# Reading an antibody interface with an ABM domain

The target is a bacterial ABM domain-containing protein: MAILMIHDVSDGRLAEYDRVIKALEAAGQGNPPGRLSHVAARKGDGYLVVDVWESQEAFDRFGQTLVPLLEQAGGRVPTPQIHPVHNVIKGA

The starting binder is an antibody Fv: VH: EVKLLESGGGLVQPGGSLKLSCAASGFNFRYSNMNWVRQAPGKGLEWIGEINYNGKTINYTPSLKDKFIISRDNAKNTLYLQMIKVRSEDTALYYCVRTAIFTYAIYSWGQGTLVTVSA VL: QAVVTQESALTTSPGETVTLTCRSSTGAVPDGFHTNWVQEKPDHLFTGLIGGVGSRLPGVPARFSGSLIGDKAALTITGAQTEDEAIYFCALVQNGIFVFGGGTKLTVL

Backbone model:
């Protein structure tokens, strides 16, 4: 069952996000198994991340990679919102 | 193969102390949340508390907060439960439980170690 | 602290669909609420079935599914088997606190 992950960082900075993305890429996890889409957008003074994952298990496995990188970068470990996916429509 | 093996259970007198251990293998212990759950004879399950992956956040069932101390040693892949001034109501099987950091999914459950509090 | 309520016992037959429910005393179980379903078999053998937002855990048969039905979390067994006779606990998570229900004894005749 696919899941929707939302991480709304009202007090976060996109430079911190970029640093984590670079660290993930350097660790070979820029395209982690089971992530179907990843979107980050500016929102007010912070940013919003929205992921679609093929399964909760894939997302939970990715957390084991992400959390060490967040700690090394001095970042906060997120408390994301998680929802079951009802439908996914891809663009052309 | 994931293994959670509790130990340190046994007979203890009321007012005594006991420290339980849970040896973990077959998964990335350092980046998992860990929990203690107990089941008294003939009763249901009672969650005691959860310690996060790096040990900095510990949540307890509010009524049990002063009775237990949860800790972990990530170098030894070991979870601990310190029991303080035990009472007869603390007689139970004590289980080590692994949960996911973000979703709280219960992925793994140990065999349990029996604590008997008897005068 | 919230009280989590389950049916004390349910009876079904092989091949039937049965639904177990899990209710919080604090109100409706909201969408995105973290819910776990755990199976207990003799002697004190616990296996996670459903975790997080109703996702089946690895190795769990496809006949088990988690959902929300009205105000409650639900575990549905589609095509029950005799081996599914067990005690089923739900756990709801709120503010990092897990609360287990009292368990449902499922009999498969």
């Amino acid at each position: 069952m696919a899941i929707l992950m939302i991480h709304d960082v009202s007090d976060g900075r996109l430079a911190e996000y970029d640093r984590v993305i670079k660290a993930l890429e350097a660790a070979g996890q820029g395209n982690p198994p089971g992530r179907l889409s990843h979107v980050a957008a500016r929102k007010g003074d912070g940013y919003l991340v929205v992921d679609v994952w093929e399964s909760q298990e894939a997302f939970d496995r990715f957390g084991q990679t992400l959390v060490p990188l967040l700690e090394q970068a001095g970042g906060r470990v997120p408390t994301p919102q998680i929802h079951p996916v009802h439908n996914v429509i891809k663009g052309a | 193969e994931v293994k959670l093996l509790e130990s340190g259970g046994g007979l203890v007198q009321p007012g005594g102390s006991l420290k339980l251990s849970c040896a973990a293998s077959g998964f990335n212990f350092r980046y998992s949340n860990m929990n203690w759950v107990r089941q008294a004879p003939g009763k249901g399950l009672e969650w005691i508390g959860e310690i996060n992956y790096n040990g900095k956040t510990i949540n307890y069932t509010p009524s049990l907060k002063d009775k237990f101390i949860i800790s972990r040693d990530n170098a030894k892949n070991t979870l601990y439960l310190q029991m303080i001034k035990v009472r007869s109501e603390d007689t139970a099987l004590y289980y080590c439980v692994r949960t996911a950091i973000f979703t709280y999914a219960i992925y793994s459950w140990g065999q349990g170690t029996l604590v008997t509090v008897s005068a | 602290q919230a009280v989590v309520t389950q049916e004390s016992a349910l009876t079904t037959s092989p091949g039937e669909t049965v639904t177990l429910t899990c209710r919080s005393s604090t109100g409706a179980v909201p969408d995105g609420f973290h819910t776990n379903w755990v199976q207990e078999k003799p002697d004190h053998l616990f296996t996670g079935l459903i975790g997080g937002v109703g996702s089946r855990l690895p190795g769990v048969p496809a006949r088990f599914s988690g959902s929300l039905i009205g105000d409650k979390a639900a575990l549905t067994i589609t095509g029950a088997q005799t081996e599914d006779e067990a005690i089923y606990f739900c756990a709801l998570v709120q503010n990092g606190i897990f609360v287990f229900g009292g368990g449902t004894k499922l009999t498969v005749l």

The site centres on a helical stretch of the target from Q56 to E71, with strand residues I3 and I82 to P84 alongside. Binder residues are prefixed VH or VL and numbered sequentially along each chain; residues without a prefix are the target's. All structures and binding effects here come from computation, not experiment. Each mutant is made from, and compared with, the best design so far, called the template.

## CDR-L2 and the heavy-chain loops

VL V53Y is predicted to bind more strongly than the starting design. In CDR-L2, valine lies against I82 and P84 and hydrogen-bonds to Q56 through its backbone. Tyrosine keeps only the P84 contact, while VH Y31 picks up hydrogen bonds to Q64 and E71. An aromatic ring suits a proline surface, though the gain may also reflect a shift across the interface. This mutant becomes the template.

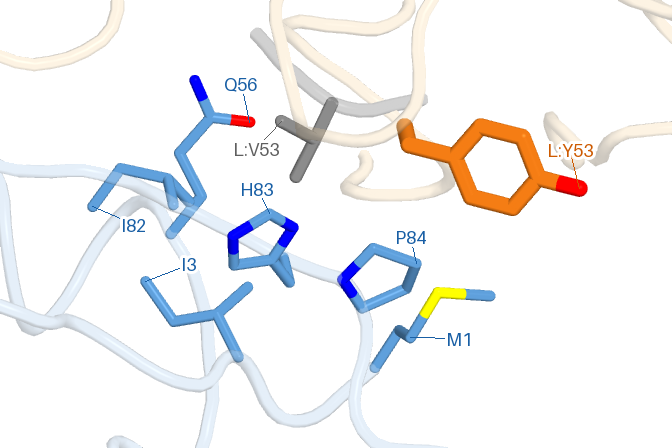
VL V53Y near Q56, I82 and P84, with the old side chain gray, the new one orange and target residues blue. The close-ups each come from a single predicted structure, whose polar contacts are dashed; some don't hold up in repeat predictions, and the text doesn't count them.

Adding VH Y107H should make binding much weaker, according to the model. This CDR-H3 tyrosine rests against D60 and hydrogen-bonds to it. With histidine, no reliable complex emerges, perhaps because the shorter side chain cannot reach the carboxylate.

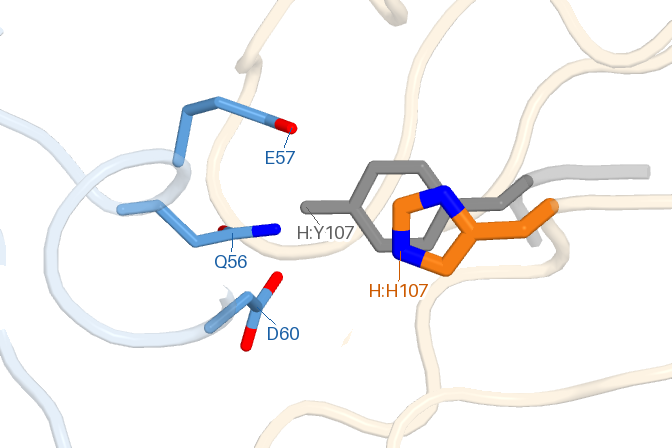
VH Y107H beside Q56, E57 and D60.

VH I101V is a predicted loss for binding. Isoleucine in CDR-H3 sits against V67, whereas valine, a carbon shorter, only grazes it. VH Y31 also loses its hydrogen bonds to Q64 and E71. This hydrophobic contact seems to need the extra reach.

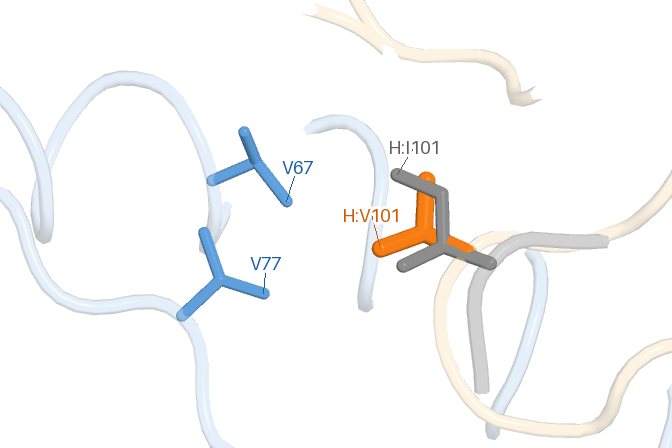
VH I101V with V67 and V77.

The combination of VH S32E with VL G51N, Y53R and L57P is computed to be weaker than the template. VH E32 gains a hydrogen bond to Q64, and VL R53 still lies against P84. However, the backbone bond from VL 51 to Q56 goes, as does the salt bridge between VH R30 and E71. VL 57 makes no lasting contact either way. No single mutation can be blamed.

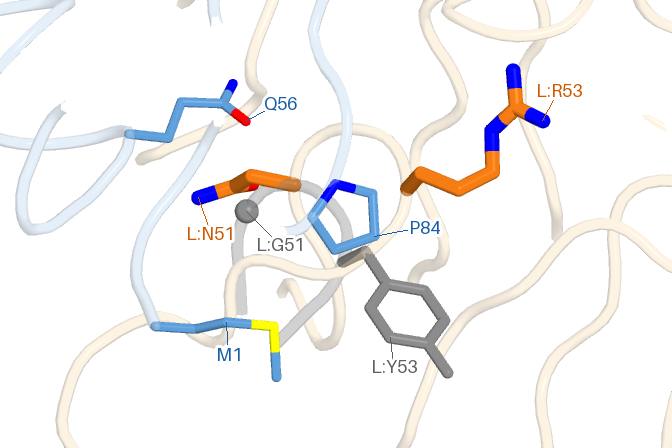
VL Y53R and G51N with M1, Q56 and P84.

With VL S55I, binding is expected to be far weaker. The CDR-L2 serine fits against Q56, and the isoleucine mutant yields no dependable binding pose. A bulky, branched hydrophobe probably crowds this polar spot.

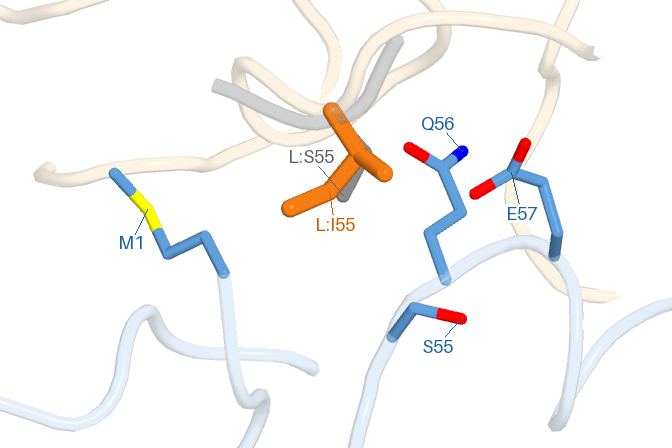
VL S55I laid onto the earlier design's pose, near target M1, S55, Q56 and E57.

VL L57N is a predicted gain for binding. Neither side chain holds a steady contact with the target, but nearby VL S55 acquires a hydrogen bond to the E57 backbone. The effect may be indirect, through the shape of CDR-L2. The mutation is carried forward.

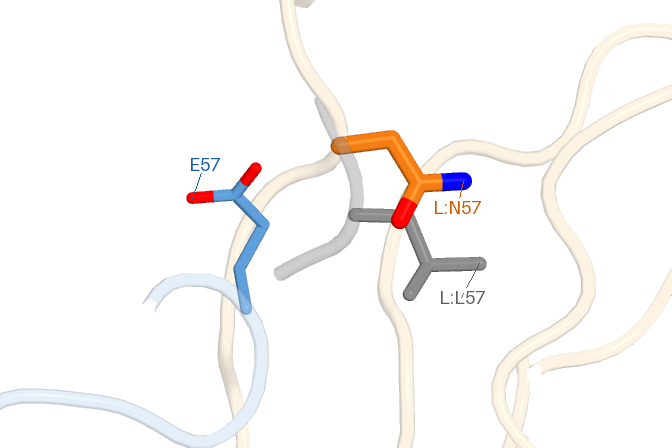
VL L57N near E57.

## CDR-H3 and the flanking CDR1 loops

VH Y104H and the template are predicted to be about equivalent. Although the position lies in CDR-H3, neither ring engages the target. The template is unchanged.

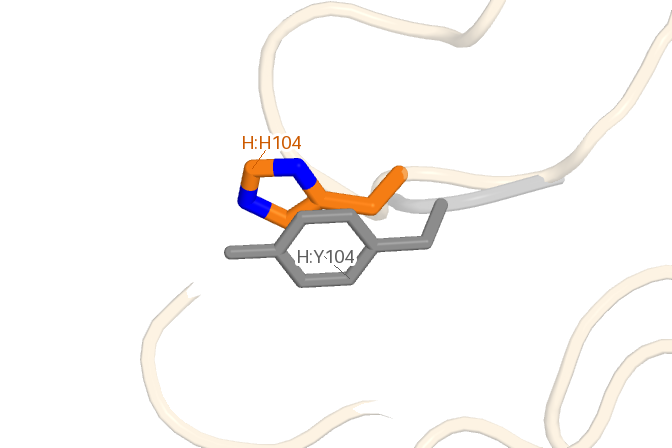
VH Y104H, with no target residue close enough to draw.

Introducing VL D31N is expected to weaken binding. In this comparison, neither aspartate nor asparagine at this CDR-L1 position has a stable target contact. VL Y53 loses contact with I3, but the contacts do not explain why removing the charge matters.

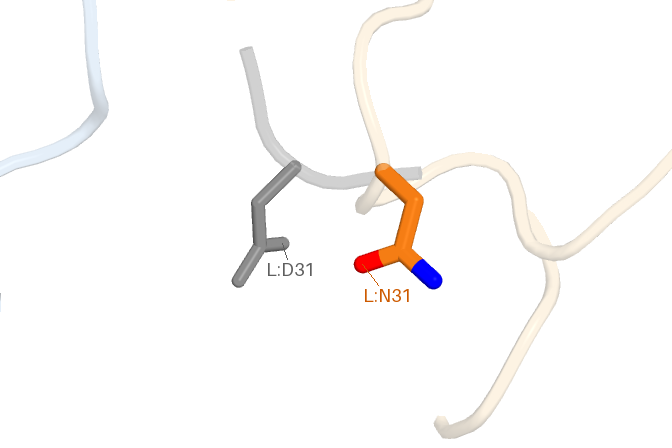
VL D31N, with the old binder laid onto the new pose and no target residue close enough to draw.

VH A105S is a computed gain. Alanine only brushes Q56 and D60, while the serine hydroxyl hydrogen-bonds to Q56. VL Y53 and VL S55 also gain hydrogen bonds to Q56. A small polar group seems to help both chains settle around this glutamine, and the mutation joins the template.

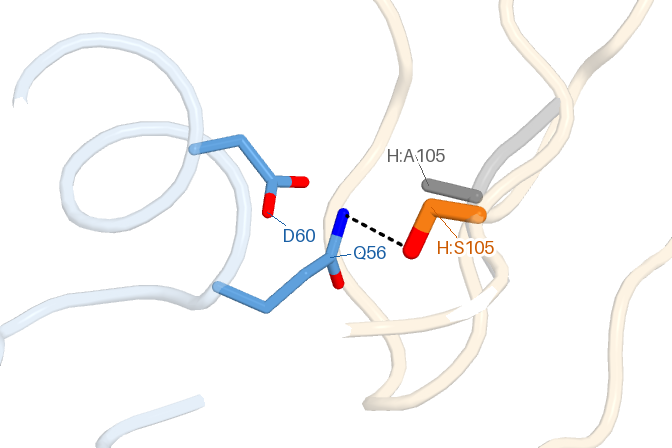
VH A105S beside Q56 and D60.

VH Y31L is predicted to be weaker than the template. The CDR-H1 tyrosine lies along V67, P68 and E71 and hydrogen-bonds to E71. Leucine preserves the contacts with V67 and P68 but has no hydroxyl to offer the glutamate. The hydrogen bonds from VH S105 and VH Y107 to Q56 also disappear. Hydrophobic packing alone appears insufficient here.

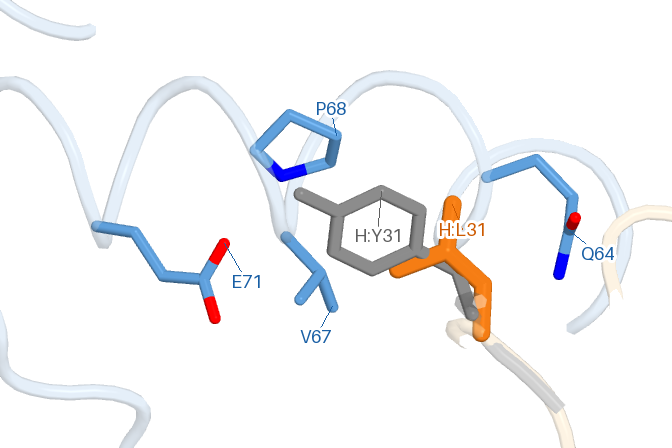
VH Y31L with Q64, V67, P68 and E71.

Adding VH A100G and Y104H together with VL P30T and T35A should tighten binding, by the model's estimate. Only VH 100 touches the target: alanine presses against D60, and glycine scarcely meets it. VH I101 now contacts D60, and VH N28 and VH Y31 contact Q64, while VH F102 leaves V77 and P80. CDR-H3 may be reseating, but this mutant alone cannot apportion the credit. All four mutations enter the template.

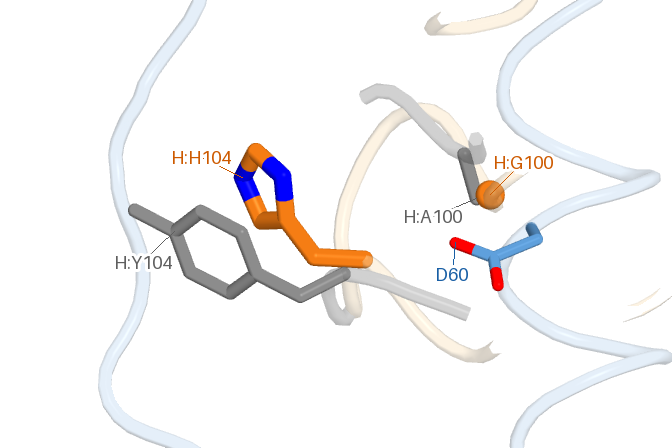
VH A100G and Y104H, with D60.

VH I101L is roughly binding-neutral in the prediction. Leucine keeps the V67 contact and trades D60 for G63. Together with the valine result, this suggests that side-chain size matters more than the position of the branch. Isoleucine stays.

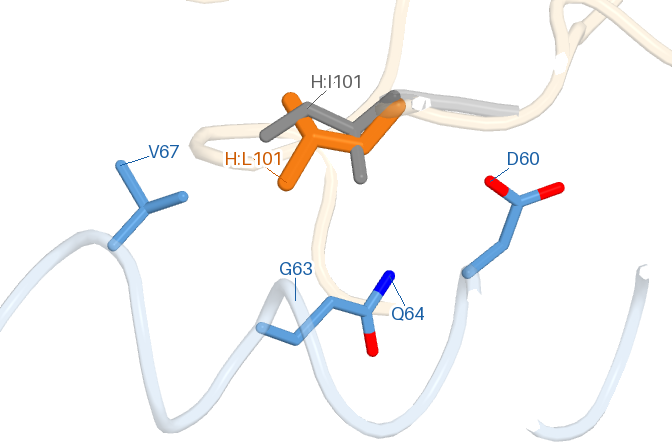
VH I101L among D60, G63, Q64 and V67.

## The helical face from Q56 to E71

VH R30G is computed to bind about as well as the template. The CDR-H1 salt bridge to E71 disappears, while VH S32 gains a hydrogen bond to Q64 and VL N57 gains one to Q56. Either these compensate or the bridge contributes little, as is common for exposed charge pairs. Arginine is retained.

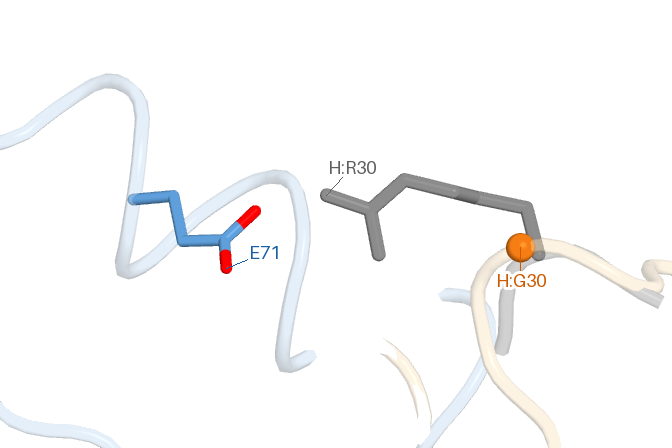
VH R30G near E71.

Combining VH N28Y, Y31L, S105T and Y107L is expected to make binding weaker. VH Y28 still meets Q64, and VH T105 hydrogen-bonds to Q56. The leucines, however, give up the tyrosines' hydrogen bonds: to E71 at VH 31, and to D60 and the E57 backbone at VH 107, which loses steady contact altogether. These losses fit the earlier single mutants, though their shares cannot be separated.

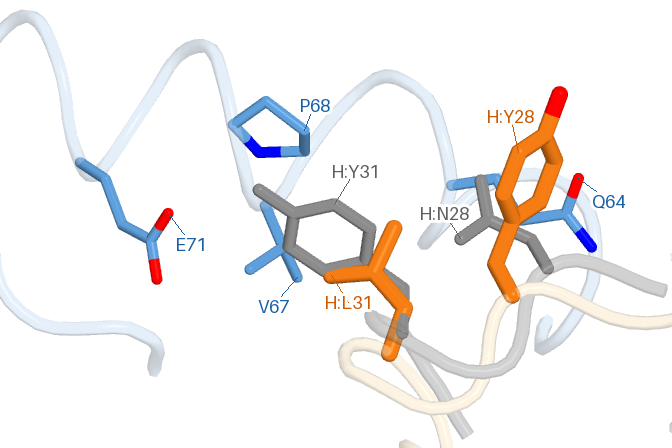
VH Y31L and N28Y with Q64, V67, P68 and E71.

VL G51I is a predicted loss. The framework glycine hardly touches Q56, whereas isoleucine packs against it and forms a backbone hydrogen bond. Meanwhile VH S105 leaves Q56, VH Y107 loses its bond to the E57 backbone, and VL S55 leaves target S55. The added bulk seems to gain local contact at its neighbours' expense.

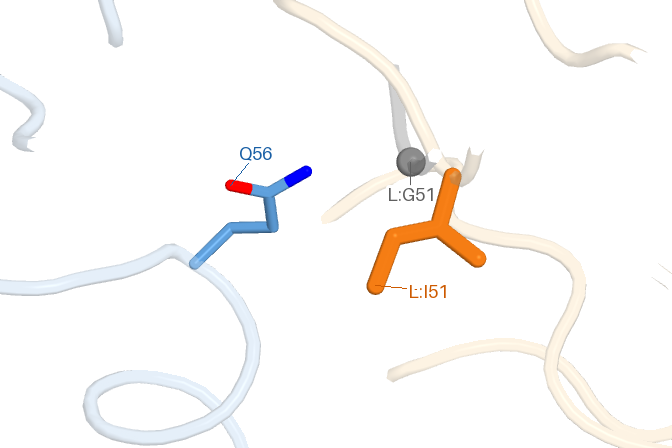
VL G51I beside Q56.

The mutant carrying VH Y31E, F102L and S105N with VL G54L is predicted to be far weaker than the template. VH E31 contacts R61 and Q64 but abandons V67, P68 and E71, whose negative charge may repel it. VH L102 keeps F59 and G63 but misses L66 and V67, which phenylalanine covers. VH N105 stays against Q56, and VL L54 loses the glycine's faint contacts with M1 and Q56. Reduced hydrophobic coverage is a plausible cause, although no mutation is isolated.

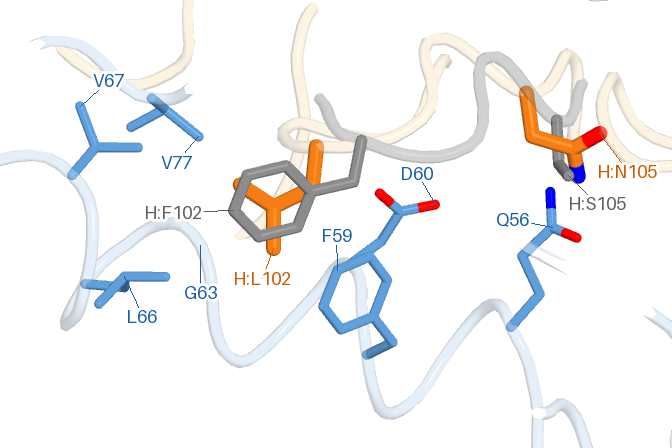
VH F102L and S105N along Q56, F59, D60, G63, L66, V67 and V77.

VH Y31H is expected to weaken binding. Histidine still lies against Q64, V67 and P68 and adds a backbone bond to Q64, but it makes no hydrogen bond to E71. The VH R30 salt bridge goes too. Like leucine and glutamate, it misses E71, suggesting that tyrosine's length and hydroxyl both matter.

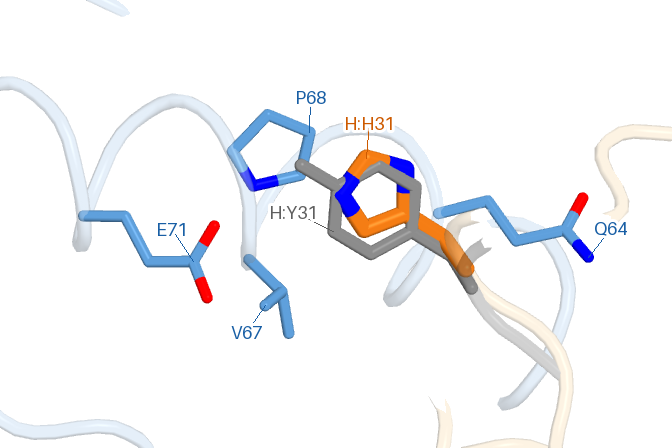
VH Y31H with Q64, V67, P68 and E71.

The reversion VH G100A is a computed loss. The methyl group again presses on D60, and VH F102 regains V77 and P80, but VH I101 leaves D60 and both VH N28 and VH Y31 lose their packing on Q64. This isolates one of the four mutations adopted together and supports a contribution from glycine, perhaps because it lets the loop sit closer to the helix.

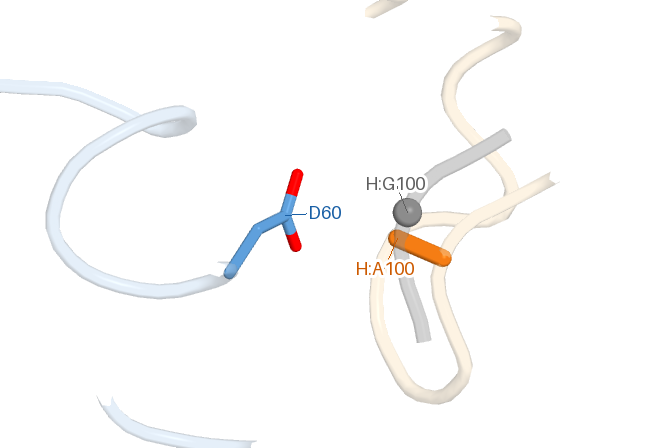
VH G100A beside D60.

## The whole interface

The best design carries VH A100G, Y104H and A105S with VL P30T, T35A, V53Y and L57N. It has a confidently modelled interface and is predicted to bind far better than the starting design.

Its sequence is: VH: EVKLLESGGGLVQPGGSLKLSCAASGFNFRYSNMNWVRQAPGKGLEWIGEINYNGKTINYTPSLKDKFIISRDNAKNTLYLQMIKVRSEDTALYYCVRTGIFTHSIYSWGQGTLVTVSA VL: QAVVTQESALTTSPGETVTLTCRSSTGAVTDGFHANWVQEKPDHLFTGLIGGYGSRNPGVPARFSGSLIGDKAALTITGAQTEDEAIYFCALVQNGIFVFGGGTKLTVL

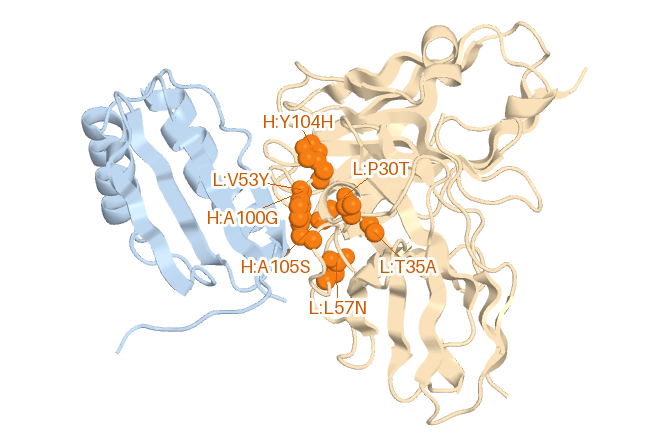
The final complex, with the target pale blue, the binder pale orange and side chains that differ from the start as orange spheres.

The predictions favor hydrophobic cover for the middle of the helical face, with hydrogen bonds to the acidic residues on either side. VH F102 spans F59, G63, L66 and V67, though it is never varied alone, and VH 101 needs the size of isoleucine or leucine to reach V67. Tyrosine is preferred at VH 31 for E71 and at VH 107 for D60 and E57. VH T103 and VH Y53 also bond to D60 and E71, respectively, but are untested.

Around Q56 and D60, the predictions favor small residues: serine at VH 105 and VL 55, and glycine at VH 100 and VL 51. They also prefer tyrosine at VL 53 beside the strand, asparagine at VL 57 and aspartate at VL 31, which bonds to H83 in the final model. VH 30 and VH 104 tolerate the changes tried. The changes to avoid are shortening the two tested heavy-chain tyrosines that bond to acids, trimming the hydrophobic contact with V67, and crowding Q56 with bulky side chains.